# Shaping a minibinder against MJ0905

The starting design is an 88-residue minibinder that lays two helices and an acidic N-terminal loop against MJ0905, an uncharacterized protein from Methanocaldococcus jannaschii.

Target sequence: MSLAFIDPMIIRSLNKSKLRKKILYLLYKMYPHGIYLSEISRRVRSDPSNVLGCLKGMNGRYNGHFSLIELGLVECVERGGVKIYKLTDYGKKIVEVLKDQDSDFIESLRW

Starting design: DLDPDEEEFTLASFARISLALVALAPPGASAAGLVANLERWHEIALVDARRDGVDPDEVREVYRRLMALDLPDDEEMMRFLRDFIASQ

Folding the sequences together gives this model.
């Protein structure tokens, strides 16, 4: 347990989409708070439909393609009838492992 | 609808993800654990290759070359993977 390997599915999903990675690091910056879909979309400069696909998934494109929620890295919380997306505790732990390798990418983000 | 940022599987992407898994192995990780994790990725990658029109035998050959190195020599594995990515 002290020597935990990263699940290949997590790395695969993040490397398949820079947008997934941008969203993940944005939510890490906001942790433990969540933010609305429209605010995520604005900050990562991507259409809300693309962001929603990264968060929740799209209709079964490939078995084994997982969204941030399906990977357990992000959760959707409903507050006052509005959906807020936030990093899970597990997602925070995964980002803590990844962020040192991704430091150049993270520094290039503007938000 | 499809995510427009989503990338198709290529031999370069296979190698890039393999490189990430080696680089992110925990310090002091056992050779058996690293190999098992890379085998899980290899199995996923074969499915991806078939879906995206990449010959699975090419994926198997890159994996065979990676596994022929002195495991778990992280530097040798990473050098092989970086060189392979650059050749693509």
């Amino acid at each position: 347990m002290s020597l935990a390997f990263i699940d290949p599915m997590i790395i695969r999903s993040l490397n398949k989409s820079k947008l997934r990675k941008k969203i993940l690091y944005l939510l890490y910056k906001m942790y433990p708070h969540g933010i609305y879909l429209s605010e995520i979309s604005r900050r990562v400069r991507s259409d809300p439909s693309n962001v929603l696909g990264c968060l929740k998934g799209m209709n079964g494109r490939y078995n084994g393609h997982f969204s941030l929620i399906e990977l357990g890295l992000v959760e959707c919380v409903e507050r006052g009838g509005v959906k807020i997306y936030k990093l899970t505790d597990y997602g925070k732990k995964i980002v803590e492992v990844l962020k040192d390798q991704d430091s150049d990418f993270i520094e290039s983000l503007r938000w | 609808d499809l995510d427009p940022d989503e990338e198709e599987f290529t031999l370069a992407s296979f190698a890039r993800i393999s490189l990430a898994l080696v680089a992110l192995a925990p310090p002091g990780a056992s050779a058996a654990g690293l190999v098992a994790n890379l085998e899980r990725w290899h199995e996923i990658a074969l499915v991806d290759a078939r879906r995206d029109g990449v010959d699975p035998d090419e994926v198997r050959e890159v994996y065979r070359r990676l596994m022929a190195l002195d495991l778990p020599d992280d530097e040798e594995m990473m050098r092989f993977l970086r060189d392979f990515i650059a050749s693509q």

The binder's first helix rests on target Ile6, Pro8, Ile11, Asn15 and Gln101, and the loop after it wraps around target Phe5. The second helix covers target Phe5, Pro8, Met9 and Arg12, while the acidic loop meets a basic patch around target Lys16 and Arg20. All structures and effects described here are computed predictions, not measurements.

Each variant is built on the best design so far, called the current lead, and is compared with it.

## The first helix and its flanking loops

The first variant combines I17F and L24Y. Binder Ile17 lies against target Ile11 and Asn15, and binder Leu24 against target Ile6 and Gln101. Predicted binding is greatly reduced, and the starting design stays. The variant cannot be placed with confidence. One or both rings may be too bulky for sites that hold aliphatic side chains.

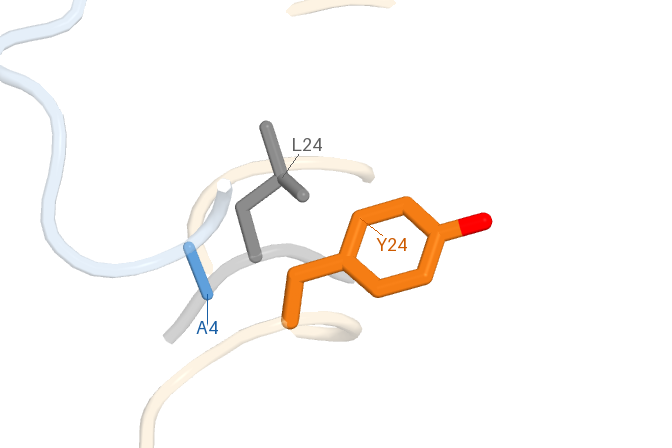
L24Y near target Ala4, with the old binder laid onto the new pose; the old side chain is gray, the new one orange and target residues blue. Each close-up shows one of several predicted models, with close polar atoms joined by dashes; the discussion ignores those that don't recur across predictions.

Next come P4D, L24A, A25G and R51E. Binder Leu24 covers target Ile6 and Gln101, and Ala25 meets target Phe5, while binder Pro4 and Arg51 have no steady partner. The result is a poorer predicted binder and is dropped. Ala24 still reaches target Ile6 but not Gln101, and binder positions 25 and 26 both lose target Phe5. Thinner packing is a likely cause.

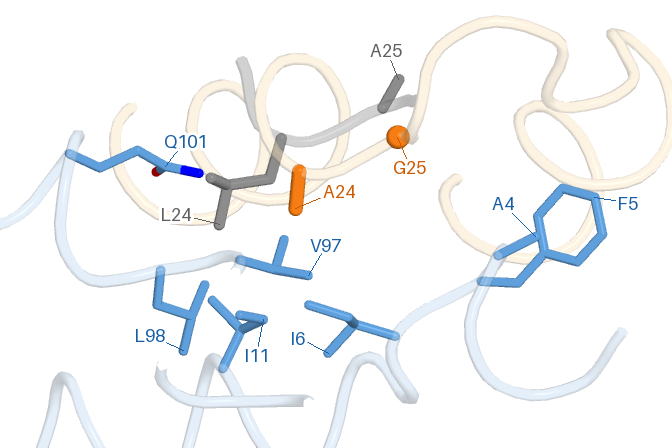
L24A and A25G among target Ala4, Phe5, Ile6 and Gln101.

Another variant carries L2W, D5I, R51T and D52L. Binder Asp5 rests on target Leu19, Leu2 grazes target Asn50, Asp52 grazes target Lys16, and Arg51 is free. The set is predicted to be very harmful and is rejected. No reliable complex emerges, though trading two acids for hydrophobic residues plausibly suits this basic surface poorly.

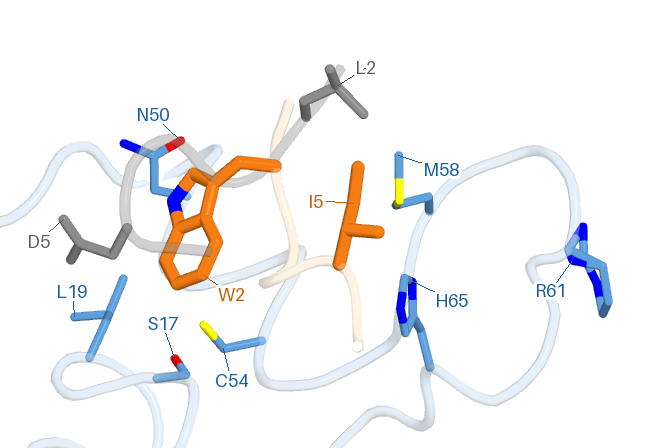
L2W and D5I with target Ser17, Leu19, Asn50 and Arg61.

I17T and G28D alter binder Ile17, which sits on target Ile11 and Asn15, and Gly28, which brushes target Leu3. Predicted binding is essentially unchanged, so the current lead stands. Thr17 keeps the contact with target Ile11 and hydrogen-bonds to target Asn15. Threonine branches like isoleucine, and its methyl and hydroxyl groups appear to suit this partly polar site.

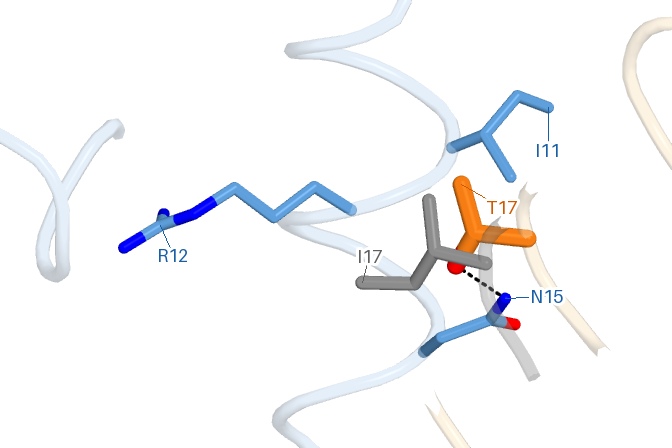
I17T beside target Ile11, Arg12 and Asn15.

## The N-terminal loop

L2E and E6D replace binder Leu2, lightly touching target Asn50, and Glu6, which lies along target Lys16 and forms salt bridges with target Arg20 and Arg61. Predicted binding is probably reduced, and the pair is not kept. Glu2 makes backbone hydrogen bonds to target Ser46 and Asn50 but approaches the like charge of target Asp47. Asp6 loses the salt bridges, and binder Glu7 loses its hydrogen bonds to target Lys16. Either the repulsion or the loosened loop could be responsible.

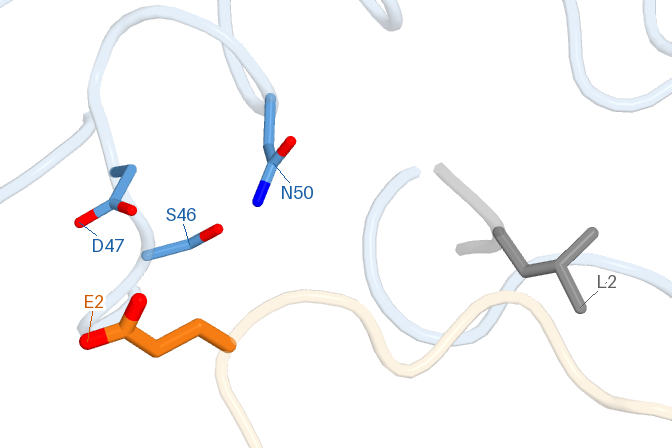
L2E near target Ser46, Asp47 and Asn50, with the old binder laid onto the new pose.

D3P stands alone, replacing an aspartate that only skims target Asn50. Predicted binding is improved, and this variant becomes the current lead. Pro3 makes just faint contact with target Ser17 and Arg20, but binder Asp5 now hydrogen-bonds to the backbone of target Lys18 and Leu19. Proline restricts backbone motion, so it may hold the loop in a shape that serves its neighbors.

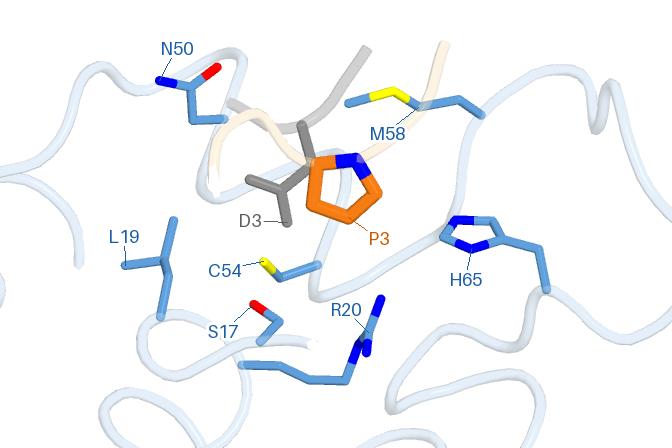
D3P with target Ser17, Leu19, Arg20 and Asn50.

## The helical faces

D1N and A20E change two lightly engaged residues: binder Asp1 near target Met58, and Ala20 near target Ile11 and Gln101. This is a better predicted binder, and both substitutions are carried forward. Glu20 lies across target Ile11 and hydrogen-bonds to target Asn15 and Gln101, whereas Asn1 merely grazes target Arg61. The contacts point to the longer side chain at position 20, although the pair does not isolate it.

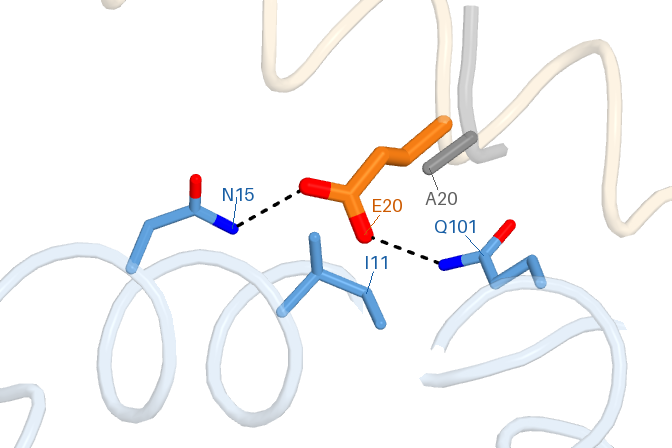
A20E with target Ile11, Asn15 and Gln101.

D5G, R16E, N37Q and W41A arrive together. In the current lead, Asp5 hydrogen-bonds to target Ser17, Arg16 skims target Asn15, and Trp41 covers target Pro8 and Arg12. Binder Asn37 touches target Phe5 and Pro8 and bonds to the backbone of target Ile6. The set is predicted to be slightly helpful, and all four join the current lead.

Glu16 hydrogen-bonds to target Asn15 in place of Glu20, Gln37 preserves the asparagine's contacts, and Gly5 and Ala41 touch little. Binder Glu6 also gains a salt bridge to target Arg12. Swapping a positive charge for a negative one near basic target residues may contribute.

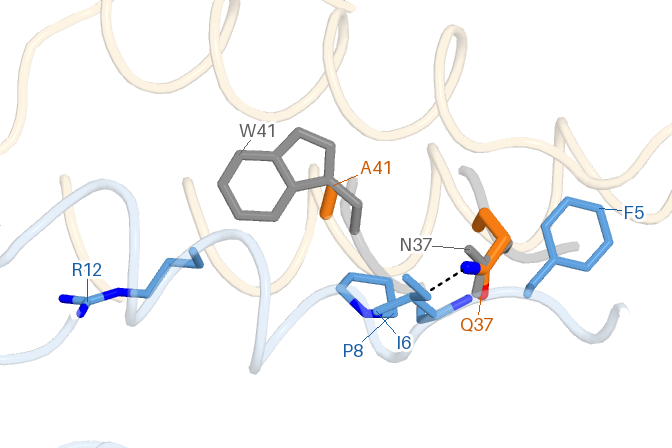
N37Q and W41A with target Phe5, Ile6, Pro8 and Arg12.

L24A and V47E follow. Binder Leu24 now sits against target Leu98 and Gln101, and Val47 has no lasting contact. Predicted binding is reduced, so neither is retained. Ala24 touches target Ile6 and makes a backbone hydrogen bond to target Gln101 but misses Leu98, while Glu47 hardly reaches target Asn63. Both variants containing Ala24 lose ground, which suggests that leucine's reach matters.

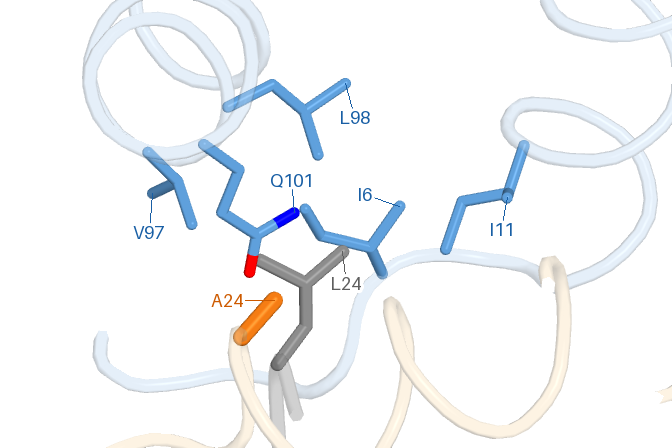
L24A among target Ile6, Ile11, Leu98 and Gln101.

E20T and D48I affect one residue on each helix. Binder Glu20 spans target Ile11 and Gln101, and Asp48 forms a salt bridge with target Arg12. The variant is a far poorer predicted binder and is discarded. Its placement is too uncertain to read contacts from. Isoleucine cannot form the salt bridge and threonine may be too short to reach target Gln101, so either could matter.

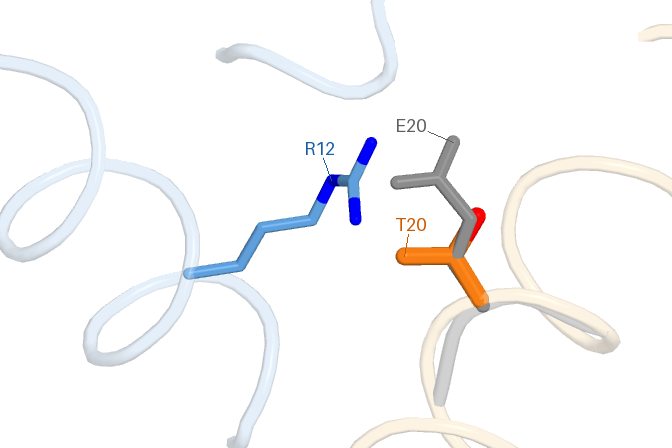
E20T with target Arg12, the old binder laid onto the new pose.

## The acidic loop together with the helices

G5T, E6D, G33W and V47Y are tried as a group. Binder Glu6 pairs with target Arg12 and Arg20 and lies along Lys16. Binder Gly5 skims target Lys16 and Ser17, Gly33 skims target Phe5, and Val47 is free. Predicted binding is sharply reduced, leaving the current lead in place. With no dependable structure the cause is unclear, though larger residues at the glycine positions could crowd the interface or strain the loop.

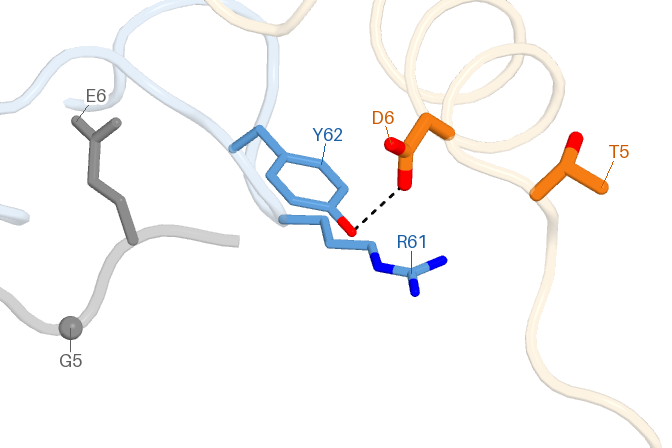
E6D and G5T near target Arg61 and Tyr62, with the old binder laid onto the new pose.

E8P and E20Q replace binder Glu8, which makes a backbone hydrogen bond to target Lys16, and Glu20, the link to target Ile11 and Gln101. The pair is predicted to be harmless but brings no gain and is not adopted. Pro8 loses that hydrogen bond, while Gln20 rests on target Ile11 and Gln101 and bonds to Asn15. Length and polarity may count for more than charge at position 20.

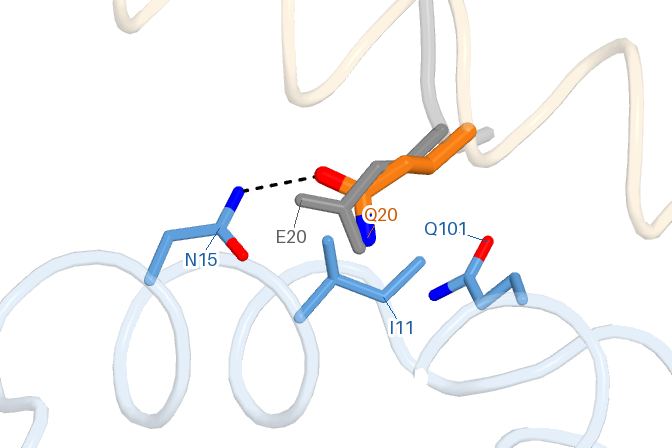
E20Q with target Ile11, Asn15 and Gln101.

E6W, E8W, E20D and L34F form the next variant. Binder Glu6 and Glu8 engage the target's basic patch, Glu20 reaches target Ile11 and Gln101, and Leu34 lightly meets target Phe5. Predicted binding is reduced by a wide margin, and the set is dropped. No trustworthy arrangement is found. Replacing two loop acids with large rings is a plausible cause, but the shorter Asp20 and bulkier Phe34 cannot be excluded.

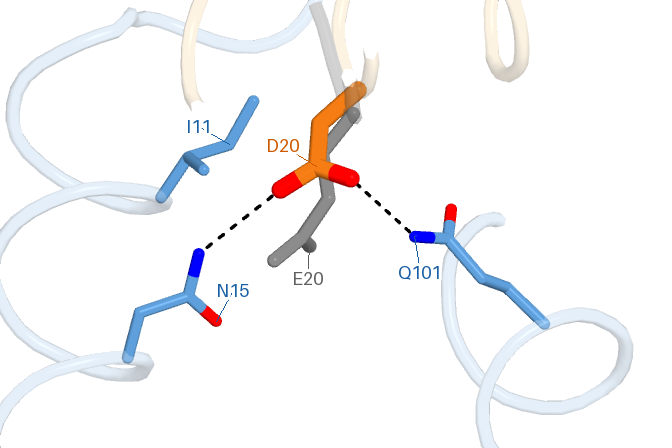
E20D with target Ile11, Asn15 and Gln101.

G5D, Q37N and A41W restore three starting residues, alongside L34V. Binder Gln37 engages target Phe5, Ile6 and Pro8, while Gly5, Leu34 and Ala41 only brush target Lys16, Phe5 and Pro8, respectively. Predicted binding is about the same, and the current lead stays.

Asp5 meets target Leu19, Val34 meets target Phe5, Asn37 keeps the glutamine's contacts, and Trp41 again covers target Pro8 and Arg12. Added contact evidently need not bring a gain. The result also hints that R16E, still present here, supplied the earlier slight improvement.

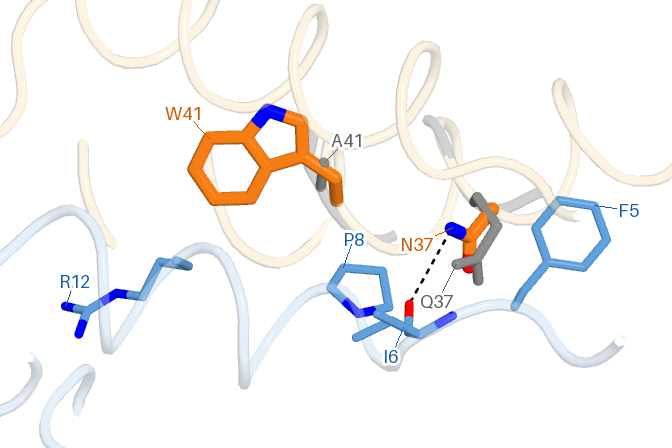
Q37N and A41W with target Phe5, Ile6, Pro8 and Arg12.

E6D and E7D shorten neighboring acids. Binder Glu6 bridges to target Arg12 and Arg20, and Glu7 holds target Lys16 through backbone hydrogen bonds. The change is predicted to be harmless, without displacing the current lead. Asp6 keeps target Lys16 and Arg20 but gives up Arg12, and Asp7 retains the backbone bonds. Aspartate can therefore serve at position 6, so the earlier losses involving E6D probably depend on the accompanying substitutions or the surrounding loop.

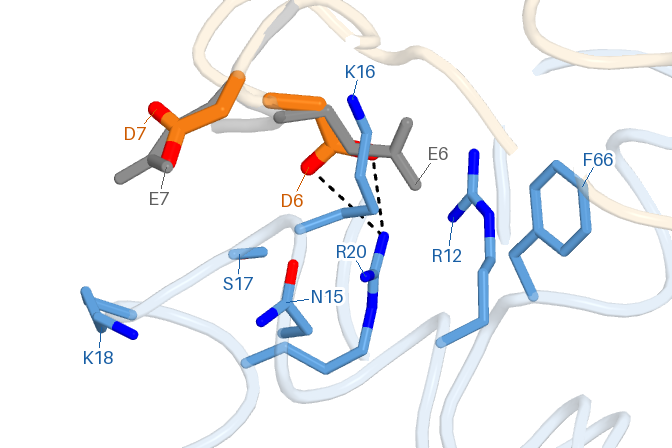
E6D and E7D with target Arg12, Lys16, Lys18 and Arg20.

## Around target Asn15 and Phe5

E16L alone replaces the glutamate that hydrogen-bonds to target Asn15. It is predicted to be harmful, and Glu16 stays. Leu16 scarcely contacts that asparagine, and binder Glu20 and Leu24 lose their hold on target Gln101. Leucine offers neither a side-chain hydrogen bond nor a negative charge, and either might be what this site favors.

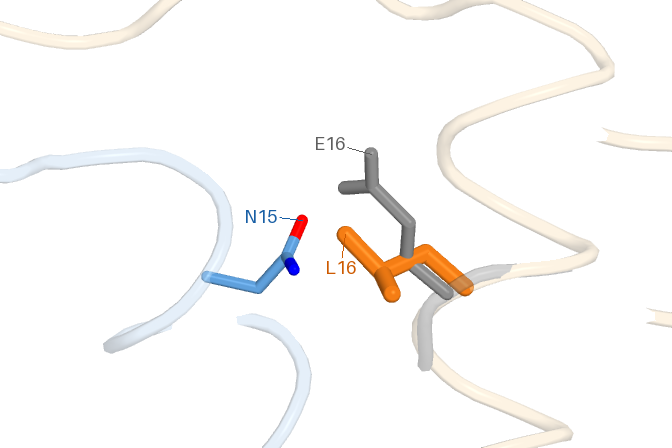
E16L beside target Asn15.

I17S changes the isoleucine lying among target Ile11, Arg12 and Asn15. The outcome is a poorer predicted binder, so Ile17 remains. Ser17 hydrogen-bonds to target Asn15 but loses the packing. Threonine, tolerated earlier, makes the same bond while still touching target Ile11, so the nonpolar contact seems to be the important part.

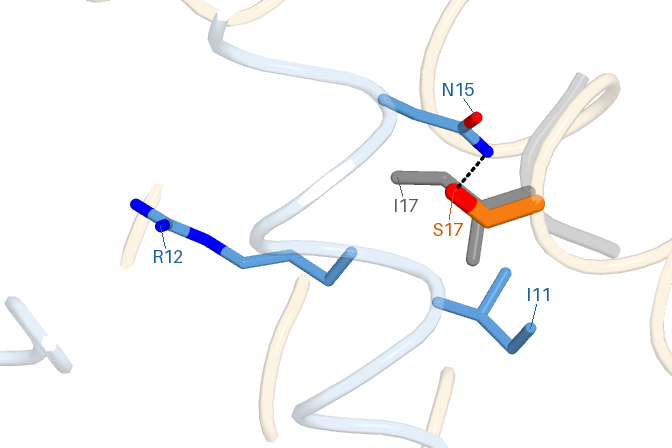
I17S beside target Ile11, Arg12 and Asn15.

G28D and L34V alter binder Gly28, now without a steady partner, and Leu34, at the edge of target Phe5. Predicted binding is effectively unchanged, and neither is taken up. Asp28 makes no lasting contact, Val34 settles against target Phe5, and binder Pro26 loses target Leu3. These peripheral positions appear to tolerate modest changes.

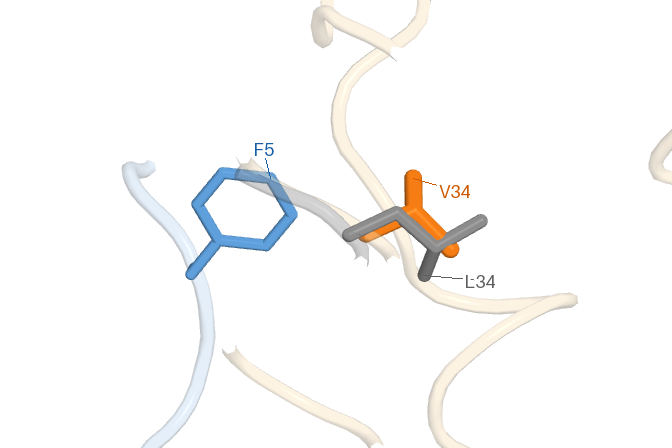
L34V beside target Phe5.

## The interface as a whole

The best design carries D1N, D3P, D5G, R16E, A20E, N37Q and W41A. Its predicted binding is greatly improved over the start, and its interface is modelled with confidence.

Final design: NLPPGEEEFTLASFAEISLELVALAPPGASAAGLVAQLERAHEIALVDARRDGVDPDEVREVYRRLMALDLPDDEEMMRFLRDFIASQ

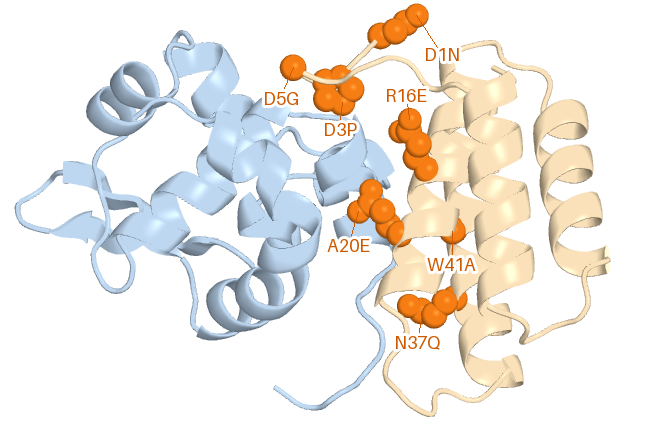
The final complex, with the target pale blue, the binder pale orange and side chains that differ from the start as orange spheres.

The predictions favor a binder that covers the target's nonpolar strip of Phe5, Pro8 and Ile11 and presents acids to target Arg12 and Arg20. On the first helix, that means a branched residue at 17, leucine at 21 and 24, glutamate at 16 for target Asn15, and a long polar residue, glutamate or glutamine, at 20. Binder Pro26 and an amide at 37 cover target Phe5, while Ile44 and Asp48 meet target Arg12, although none of these is tested alone. Position 41 does not seem to need a large ring. In the N-terminal loop, the predictions favor proline at 3, an acid at 6, and a backbone at 7 placed to bond with target Lys16.

They disfavor serine at 17 and leucine at 16. On the less direct evidence of combined substitutions, they also argue against alanine at 24, aromatic rings at 17 and 24, and hydrophobic replacements for the acids facing the target's basic residues.